A nanobody against the bacterial N-acetyltransferase yhdJ

The target, N-acetyltransferase yhdJ: MSTFRLSLIDSDRDYLACFNVMRELRPHLPDAATFTTQARRQAGQGYHLMAAWQGDLVMGLVGYRIQENLLYGRFLYVDDLVATADVRHQGLGGLLIEAMREEAQRQDCAHLVLDTALGNALAQRFYFRQGLLSKGLHFSQAL

The starting nanobody, numbered sequentially like the target: EVQLVESGGGLVQAGGSLRLSCVASGITVKRSLLAWYRQPPGNERDWVATILSRFTQYADSVKGRFTVSRDNAKNTLYLQMNSLEPEDTATYYCWDLWNNIWGQGTLVTVSS

Predicted complex (target, then binder):
Amino acid sequence: MSTFRLSLIDSDRDYLACFNVMRELRPHLPDAATFTTQARRQAGQGYHLMAAWQGDLVMGLVGYRIQENLLYGRFLYVDDLVATADVRHQGLGGLLIEAMREEAQRQDCAHLVLDTALGNALAQRFYFRQGLLSKGLHFSQAL
Amino acid sequence: EVQLVESGGGLVQAGGSLRLSCVASGITVKRSLLAWYRQPPGNERDWVATILSRFTQYADSVKGRFTVSRDNAKNTLYLQMNSLEPEDTATYYCWDLWNNIWGQGTLVTVSS
Repeated sequence: MSTFRLSLIDSDRDYLACFNVMRELRPHLPDAATFTTQARRQAGQGYHLMAAWQGDLVMGLVGYRIQENLLYGRFLYVDDLVATADVRHQGLGGLLIEAMREEAQRQDCAHLVLDTALGNALAQRFYFRQGLLSKGLHFSQAL
Repeated sequence: EVQLVESGGGLVQAGGSLRLSCVASGITVKRSLLAWYRQPPGNERDWVATILSRFTQYADSVKGRFTVSRDNAKNTLYLQMNSLEPEDTATYYCWDLWNNIWGQGTLVTVSS
């Protein structure tokens, strides 16, 4: 059974190491330097990134924020969740979601919240298996 | 204030066993992401094991020999180390990931 070391990402070196795995989820990202700049700017706005490692290789990522709105009160929102194909089906997604659930509880959040695409049935199955419920539709418009 | 205090280190023969303890205050080990690291003499700290809820994770070098656990009533994290080898000689630290707090360490020396 594969095992993973967990850490929060806060250095340029470590952000750069996350790029290839984040690009699997976010293929529009052009290069590691741009990703690092964007992630650091978002960190100043409350974005946090946790990585799961095997040795020096990132195998999975979860990016999240603590937010508050009138609908959920205080909640943890998962912006990004990805595991590489090499370690898929090894429980890494469950491990990362459990870390988010515990951080949400530690931060006195009432909810753990995320969105996934309507066309992504495998992600939907995964999130239902983690105990999340589908509560609404996400709408967007390019401007 | 969050504090972690390790104990249980000492001198042990190769092949022997030792159990380390990490007593926590200011947090609840039940709802914490806790890890053991070790620092061999003259080297950087190396990850050993992590416990998060029902999940445990181990470095390949210790898998099958070491077991991490906790006693929620005593607010204590444990590391059971079996089949010890001289390469396991290190100062062992516990770490709270969310608060980024380290204990002061406990020395383990494994003799040939």

All structures and binding outcomes described here were computed rather than measured.

The first mutant carried L97V in the binder's CDR3, where leucine had rested against the target's strand residues L6, S7, L8 and M50. Predicted binding was weaker, and the starting design remained the baseline. Valine only grazed those residues, probably because it was too short to fill this largely nonpolar patch.

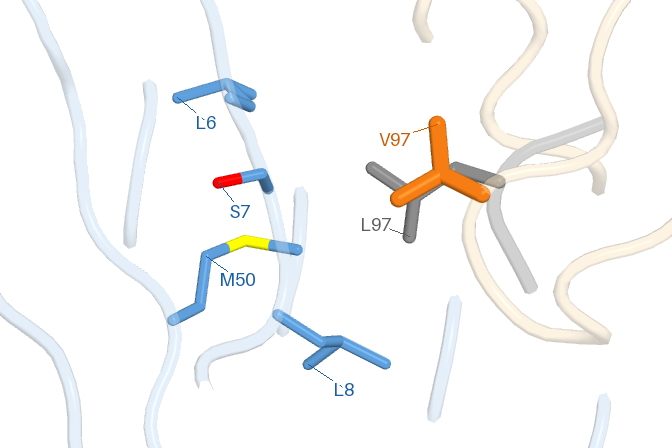
L97V beside target L6, S7, L8 and M50, with the old side chain gray, the new one orange and target residues blue. These views use one predicted model apiece and draw its polar contacts as dashes; the text counts only contacts that most of the models share.

The next mutant combined L97T with R31A and L33I in CDR1. R31 had hydrogen-bonded to target Q105, while L33 lay at the fringe of L6, M50, A99 and E102. Computed binding went down sharply, and no reliable complex emerged. Losing a hydrogen bond and shortening L97 could both have contributed.

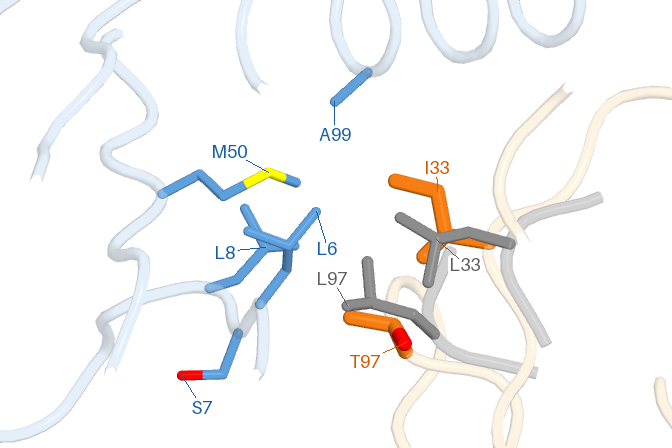
L97T and L33I with target L6, S7, L8, M50 and A99.

L33E altered that lightly contacting CDR1 leucine alone. The mutant scored far below the baseline and could not be placed with confidence. A carboxylate would likely have been poorly hydrated among the target's nonpolar side chains and repelled by its E102.

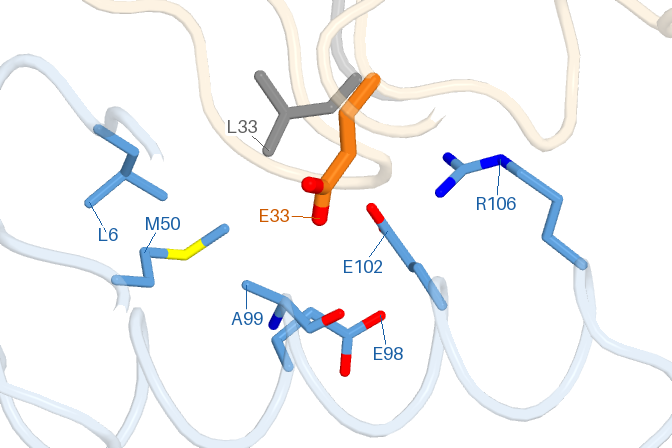
L33E with target L6, M50, E98, A99, E102 and R106.

In CDR2, L52V shortened a side chain that lay against E98, A99 and E102 on a target helix. Predicted affinity increased, and this mutant became the baseline. Valine kept A99 and E102, while binder S53 gained packing against E102 and R31 against Q105, although W98 lost touch with A99. The smaller residue may have let its neighbors settle closer to the helix.

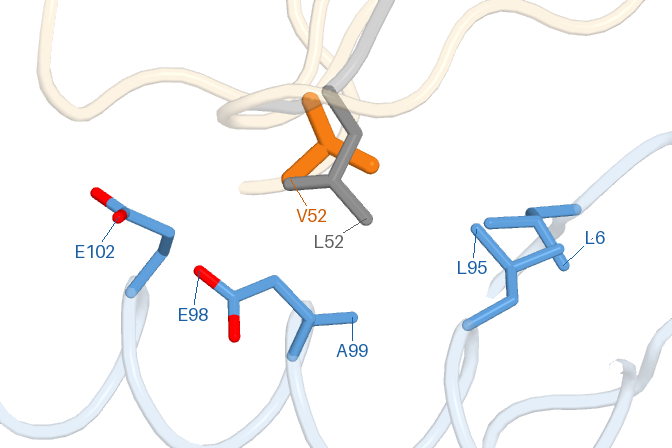
L52V with target L6, L95, E98, A99 and E102.

F55S, W95F and L97S were then made together. F55 in CDR2 had covered the target's G94, L95 and E98, W95 in CDR3 had brushed L6 and S7, and L97 had occupied the strand patch. Predicted binding was much weaker, with no dependable binding geometry. The two serines removed much nonpolar surface, a plausible cause, though no substitution was isolated.

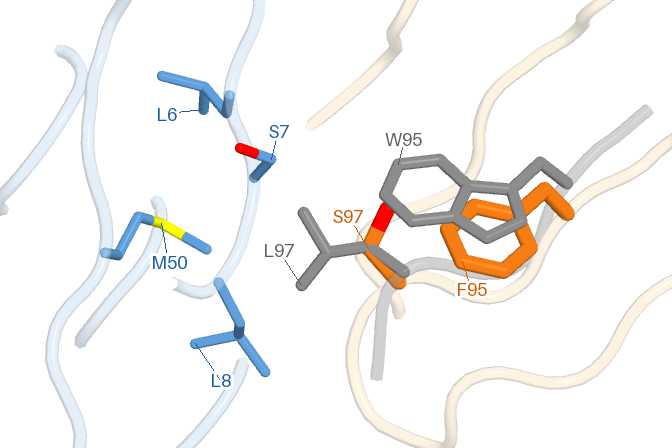
L97S and W95F with target L6, S7, L8 and M50.

Another mutant joined R31H and Q57W to L97V. In the baseline, R31 formed a salt bridge with target E102 and a hydrogen bond with Q105, while Q57 in CDR2 bonded to the backbone of F4 and touched L95. Computed binding fell steeply. Histidine hydrogen-bonded to both of arginine's partners, and tryptophan kept the backbone bond while adding packing against F4 and L6, but V97 again made only marginal contact. The extra contacts evidently did not compensate for the shortened leucine, the lost salt bridge or other costs.

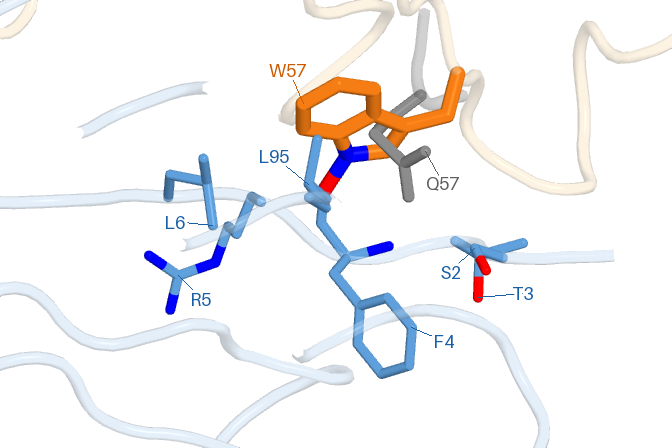
Q57W with target S2, T3, F4, R5, L6 and L95.

F55W enlarged the binder ring lying over target G94, L95 and E98. The substitution was expected to reduce affinity. Tryptophan reached the same residues, but binder R31 lost its hydrogen bond to Q105, suggesting that the bulkier ring shifted the fit without finding new partners.

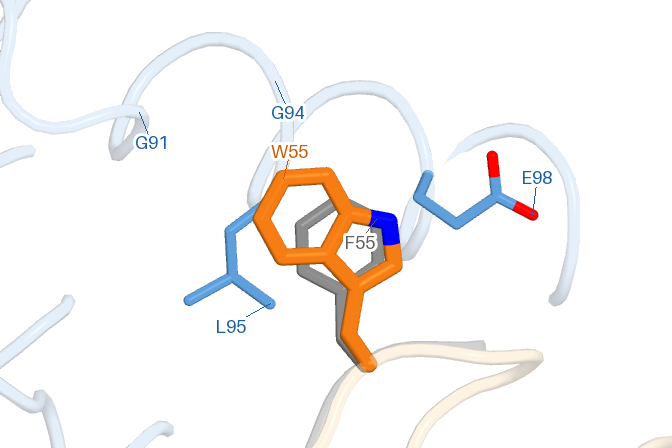
F55W with target G91, G94, L95 and E98.

V52I and F55Y, both at binder positions facing the helix, were combined with W98T. W98 in CDR3 had spanned the target's strand residues L8 and M50 and helix residues E103 and R106. This mutant scored far below the baseline and had no trustworthy placement. Threonine could hardly cover the same span, making it the likeliest, though unproven, cause.

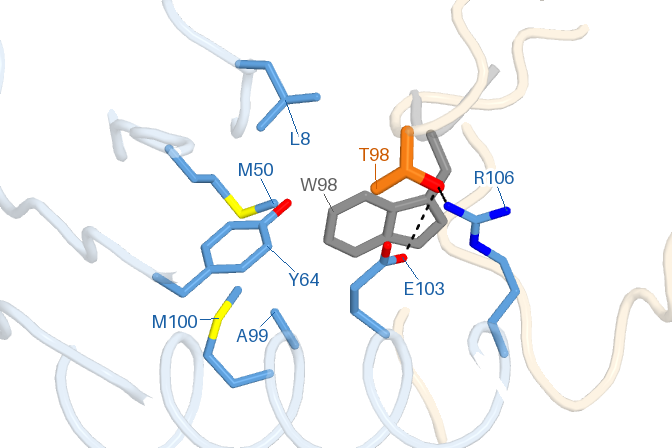
W98T with target L8, M50, Y64, A99, M100, E103 and R106.

L97R replaced only the binder leucine lying against target L6, S7, L8 and M50. Predicted affinity decreased greatly, and the complex could not be modelled convincingly. Arginine offered length, but its charged tip was probably ill suited to a surface of leucine and methionine.

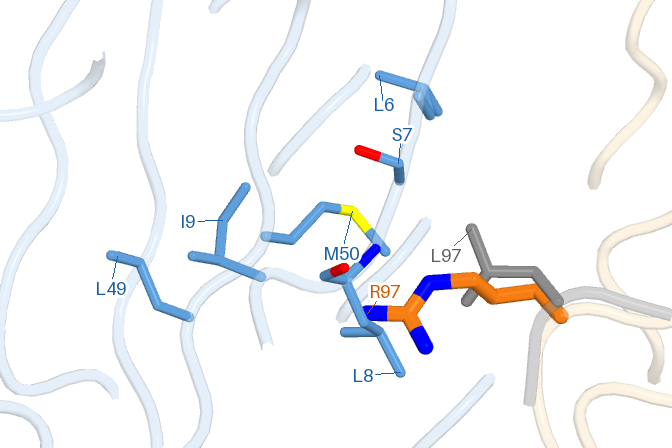
L97R, laid onto the baseline's pose, with target L6, S7, L8, I9, L49 and M50.

The following mutant carried L33M, V52K and W98V. L33 had skimmed target L6, M50 and A99, V52 had met A99 and E102, and W98 had bridged strand and helix. Predicted binding was far weaker, again without a credible complex. Removing the broad indole ring and crowding lysine into a site that had favored valine were both possible reasons.

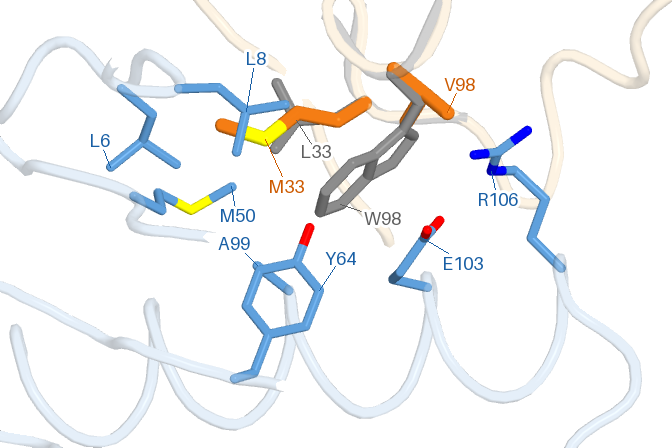
W98V and L33M, laid onto the baseline's pose, with target L6, L8, M50, Y64, A99, E103 and R106.

F55Y, Q57V and L97E together changed the binder's ring over target G94, its bond to the F4 backbone and its leucine on the strands. Computed binding went down a long way. Tyrosine retained phenylalanine's contacts, but valine lost the bond to F4, and binder K63 lost its bond to M1. Glutamate touched S7 and L8 and bonded to the L8 backbone, yet gave up L6 and M50. A new hydrogen bond apparently could not offset these combined losses.

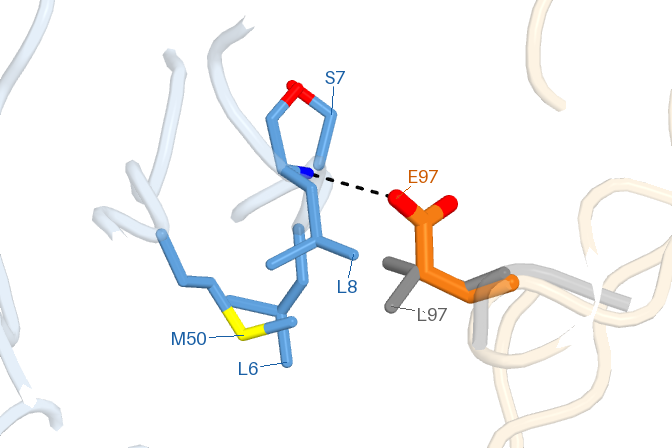
L97E with target L6, S7, L8 and M50.

S53G removed a CDR2 side chain that had packed against and hydrogen-bonded to target E98 and E102. The substitution was expected to enhance affinity, and it joined L52V in the baseline. Glycine made little contact itself, but neighboring R54 gained a backbone hydrogen bond to E98. Glycine's small size and flexibility may have let the loop lie more comfortably along the helix.

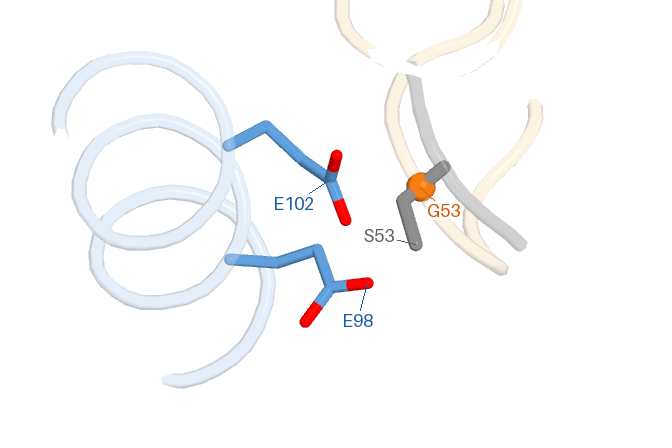
S53G with target E98 and E102.

R31G, G53F and L97S came next. R31 had engaged the target's E102, Q105 and R106, G53 had sat beside E98 and E102, and L97 had held the strand patch. The mutant scored far below the baseline, and its position on the target was uncertain. Two contacting side chains had been stripped back and a ring added where space seemed scarce, so the loss could not be assigned to any one.

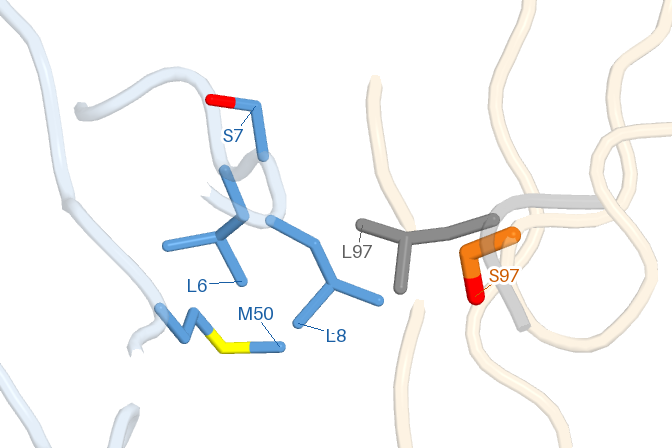
L97S, laid onto the baseline's pose, with target L6, S7, L8 and M50.

R31H, S32A and F55K were also made as a set. R31 had paired with target E102 and contacted Q105 and R106, S32 had no steady partner, and F55 had covered G94, L95 and E98. Predicted binding was stronger, and all three substitutions entered the baseline. Histidine hydrogen-bonded to E102 and still lay against Q105 and R106, while alanine had no lasting contact. Lysine preserved the ring's contacts, and its charge may have suited the acidic E98, although no salt bridge was seen. The gain belonged to the set, and R31H had earlier appeared in a much poorer combination.

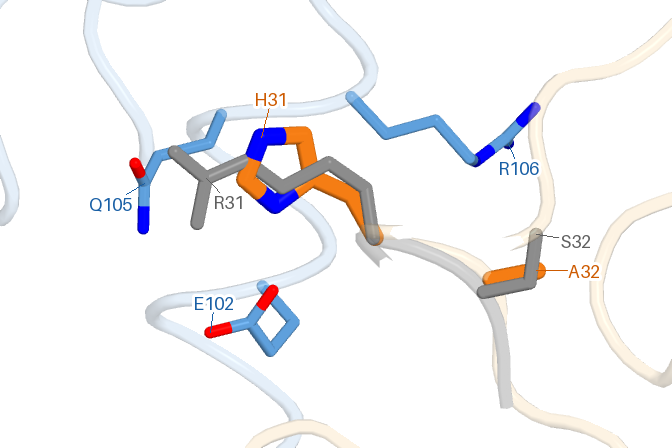
R31H and S32A with target E102, Q105 and R106.

Y58N changed a CDR2 residue whose backbone hydrogen-bonded to target T3. Predicted affinity was essentially unchanged, and the baseline kept its tyrosine. Asparagine made the same bond, as expected of a main-chain interaction, while binder Q57 took over from K63 in packing against T3.

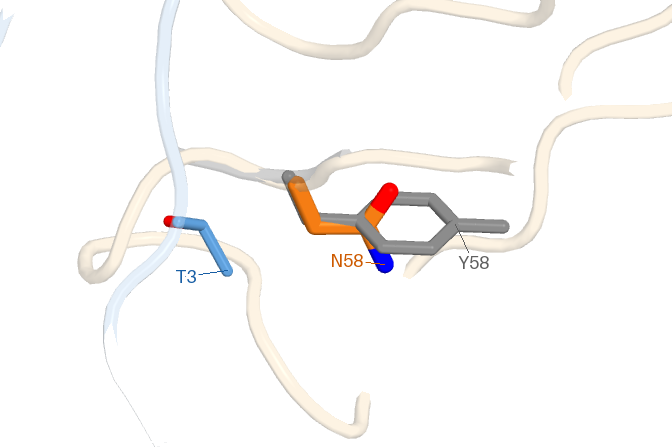
Y58N with target T3.

G53Q put a side chain back at the binder position bordering target E98 and E102. Computed binding dropped markedly. Glutamine pressed against both glutamates and made a backbone bond to E102, but binder H31 lost its contacts with E102, Q105 and R106. The added bulk probably displaced CDR1, consistent with the advantage of glycine over serine.

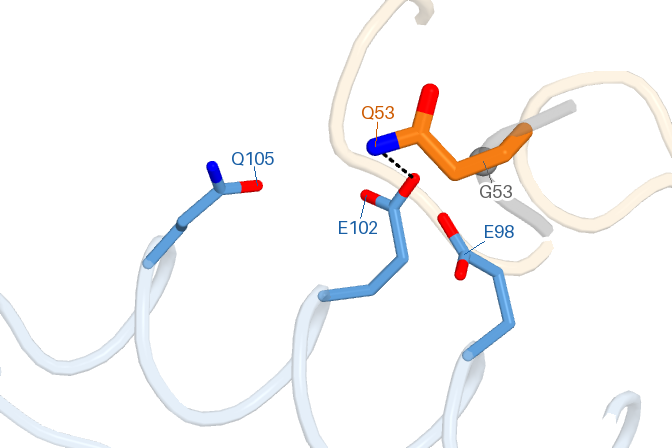
G53Q with target E98, E102 and Q105.

V52L, R54S and Q57M were combined in CDR2. V52 had touched target A99 and E102, R54 had bonded through its backbone to E98, and Q57 had bonded to F4 and touched L95. This mutant scored below the baseline. Leucine and serine kept their predecessors' contacts, whereas methionine retained L95 but lost the hydrogen bond. That loss and the reversal of the favorable L52V could each have mattered.

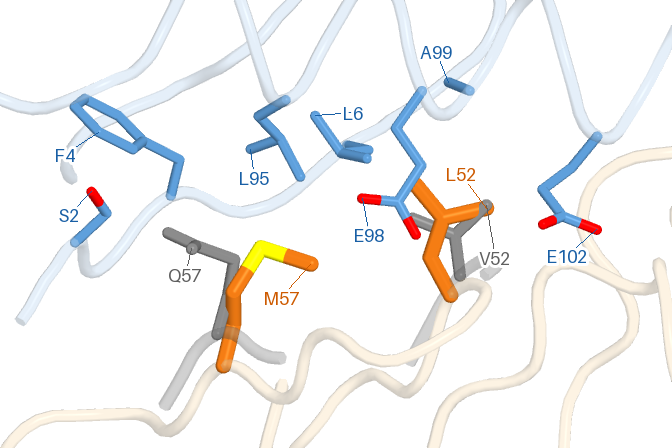
V52L and Q57M with target S2, F4, L6, L95, E98, A99 and E102.

The best design therefore carried R31H, S32A, L52V, S53G and F55K. Its predicted binding was much stronger than that of the start, and its interface was modelled with confidence.

Its sequence: EVQLVESGGGLVQAGGSLRLSCVASGITVKHALLAWYRQPPGNERDWVATIVGRKTQYADSVKGRFTVSRDNAKNTLYLQMNSLEPEDTATYYCWDLWNNIWGQGTLVTVSS

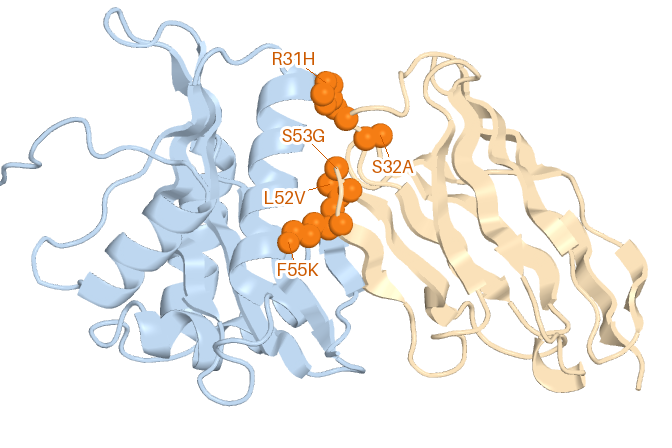
The final complex, with the target pale blue, the binder pale orange and side chains that differ from the start as orange spheres.

On the target's strands, the predictions favored nonpolar side chains of adequate reach: binder L97 against L6, S7, L8 and M50, with uncharged L33 nearby. W98 extended this patch toward E103 and R106, although it was replaced only alongside other changes. At the target's N-terminus, the favored design kept backbone hydrogen bonds from binder Q57, Y58 and K63, with framework Y37 and W47 against R5. The side chain at 58 seemed to matter little.

Along the target helix, the predictions favored small residues, valine at binder position 52 and glycine at 53. Position 31 was served by a polar side chain able to reach E102 and Q105, and position 55 accommodated phenylalanine or lysine, with histidine and lysine supported only as part of a set. The changes to avoid were a shorter or charged residue at 97, an acid at 33, bulk at 53 and tryptophan at 55.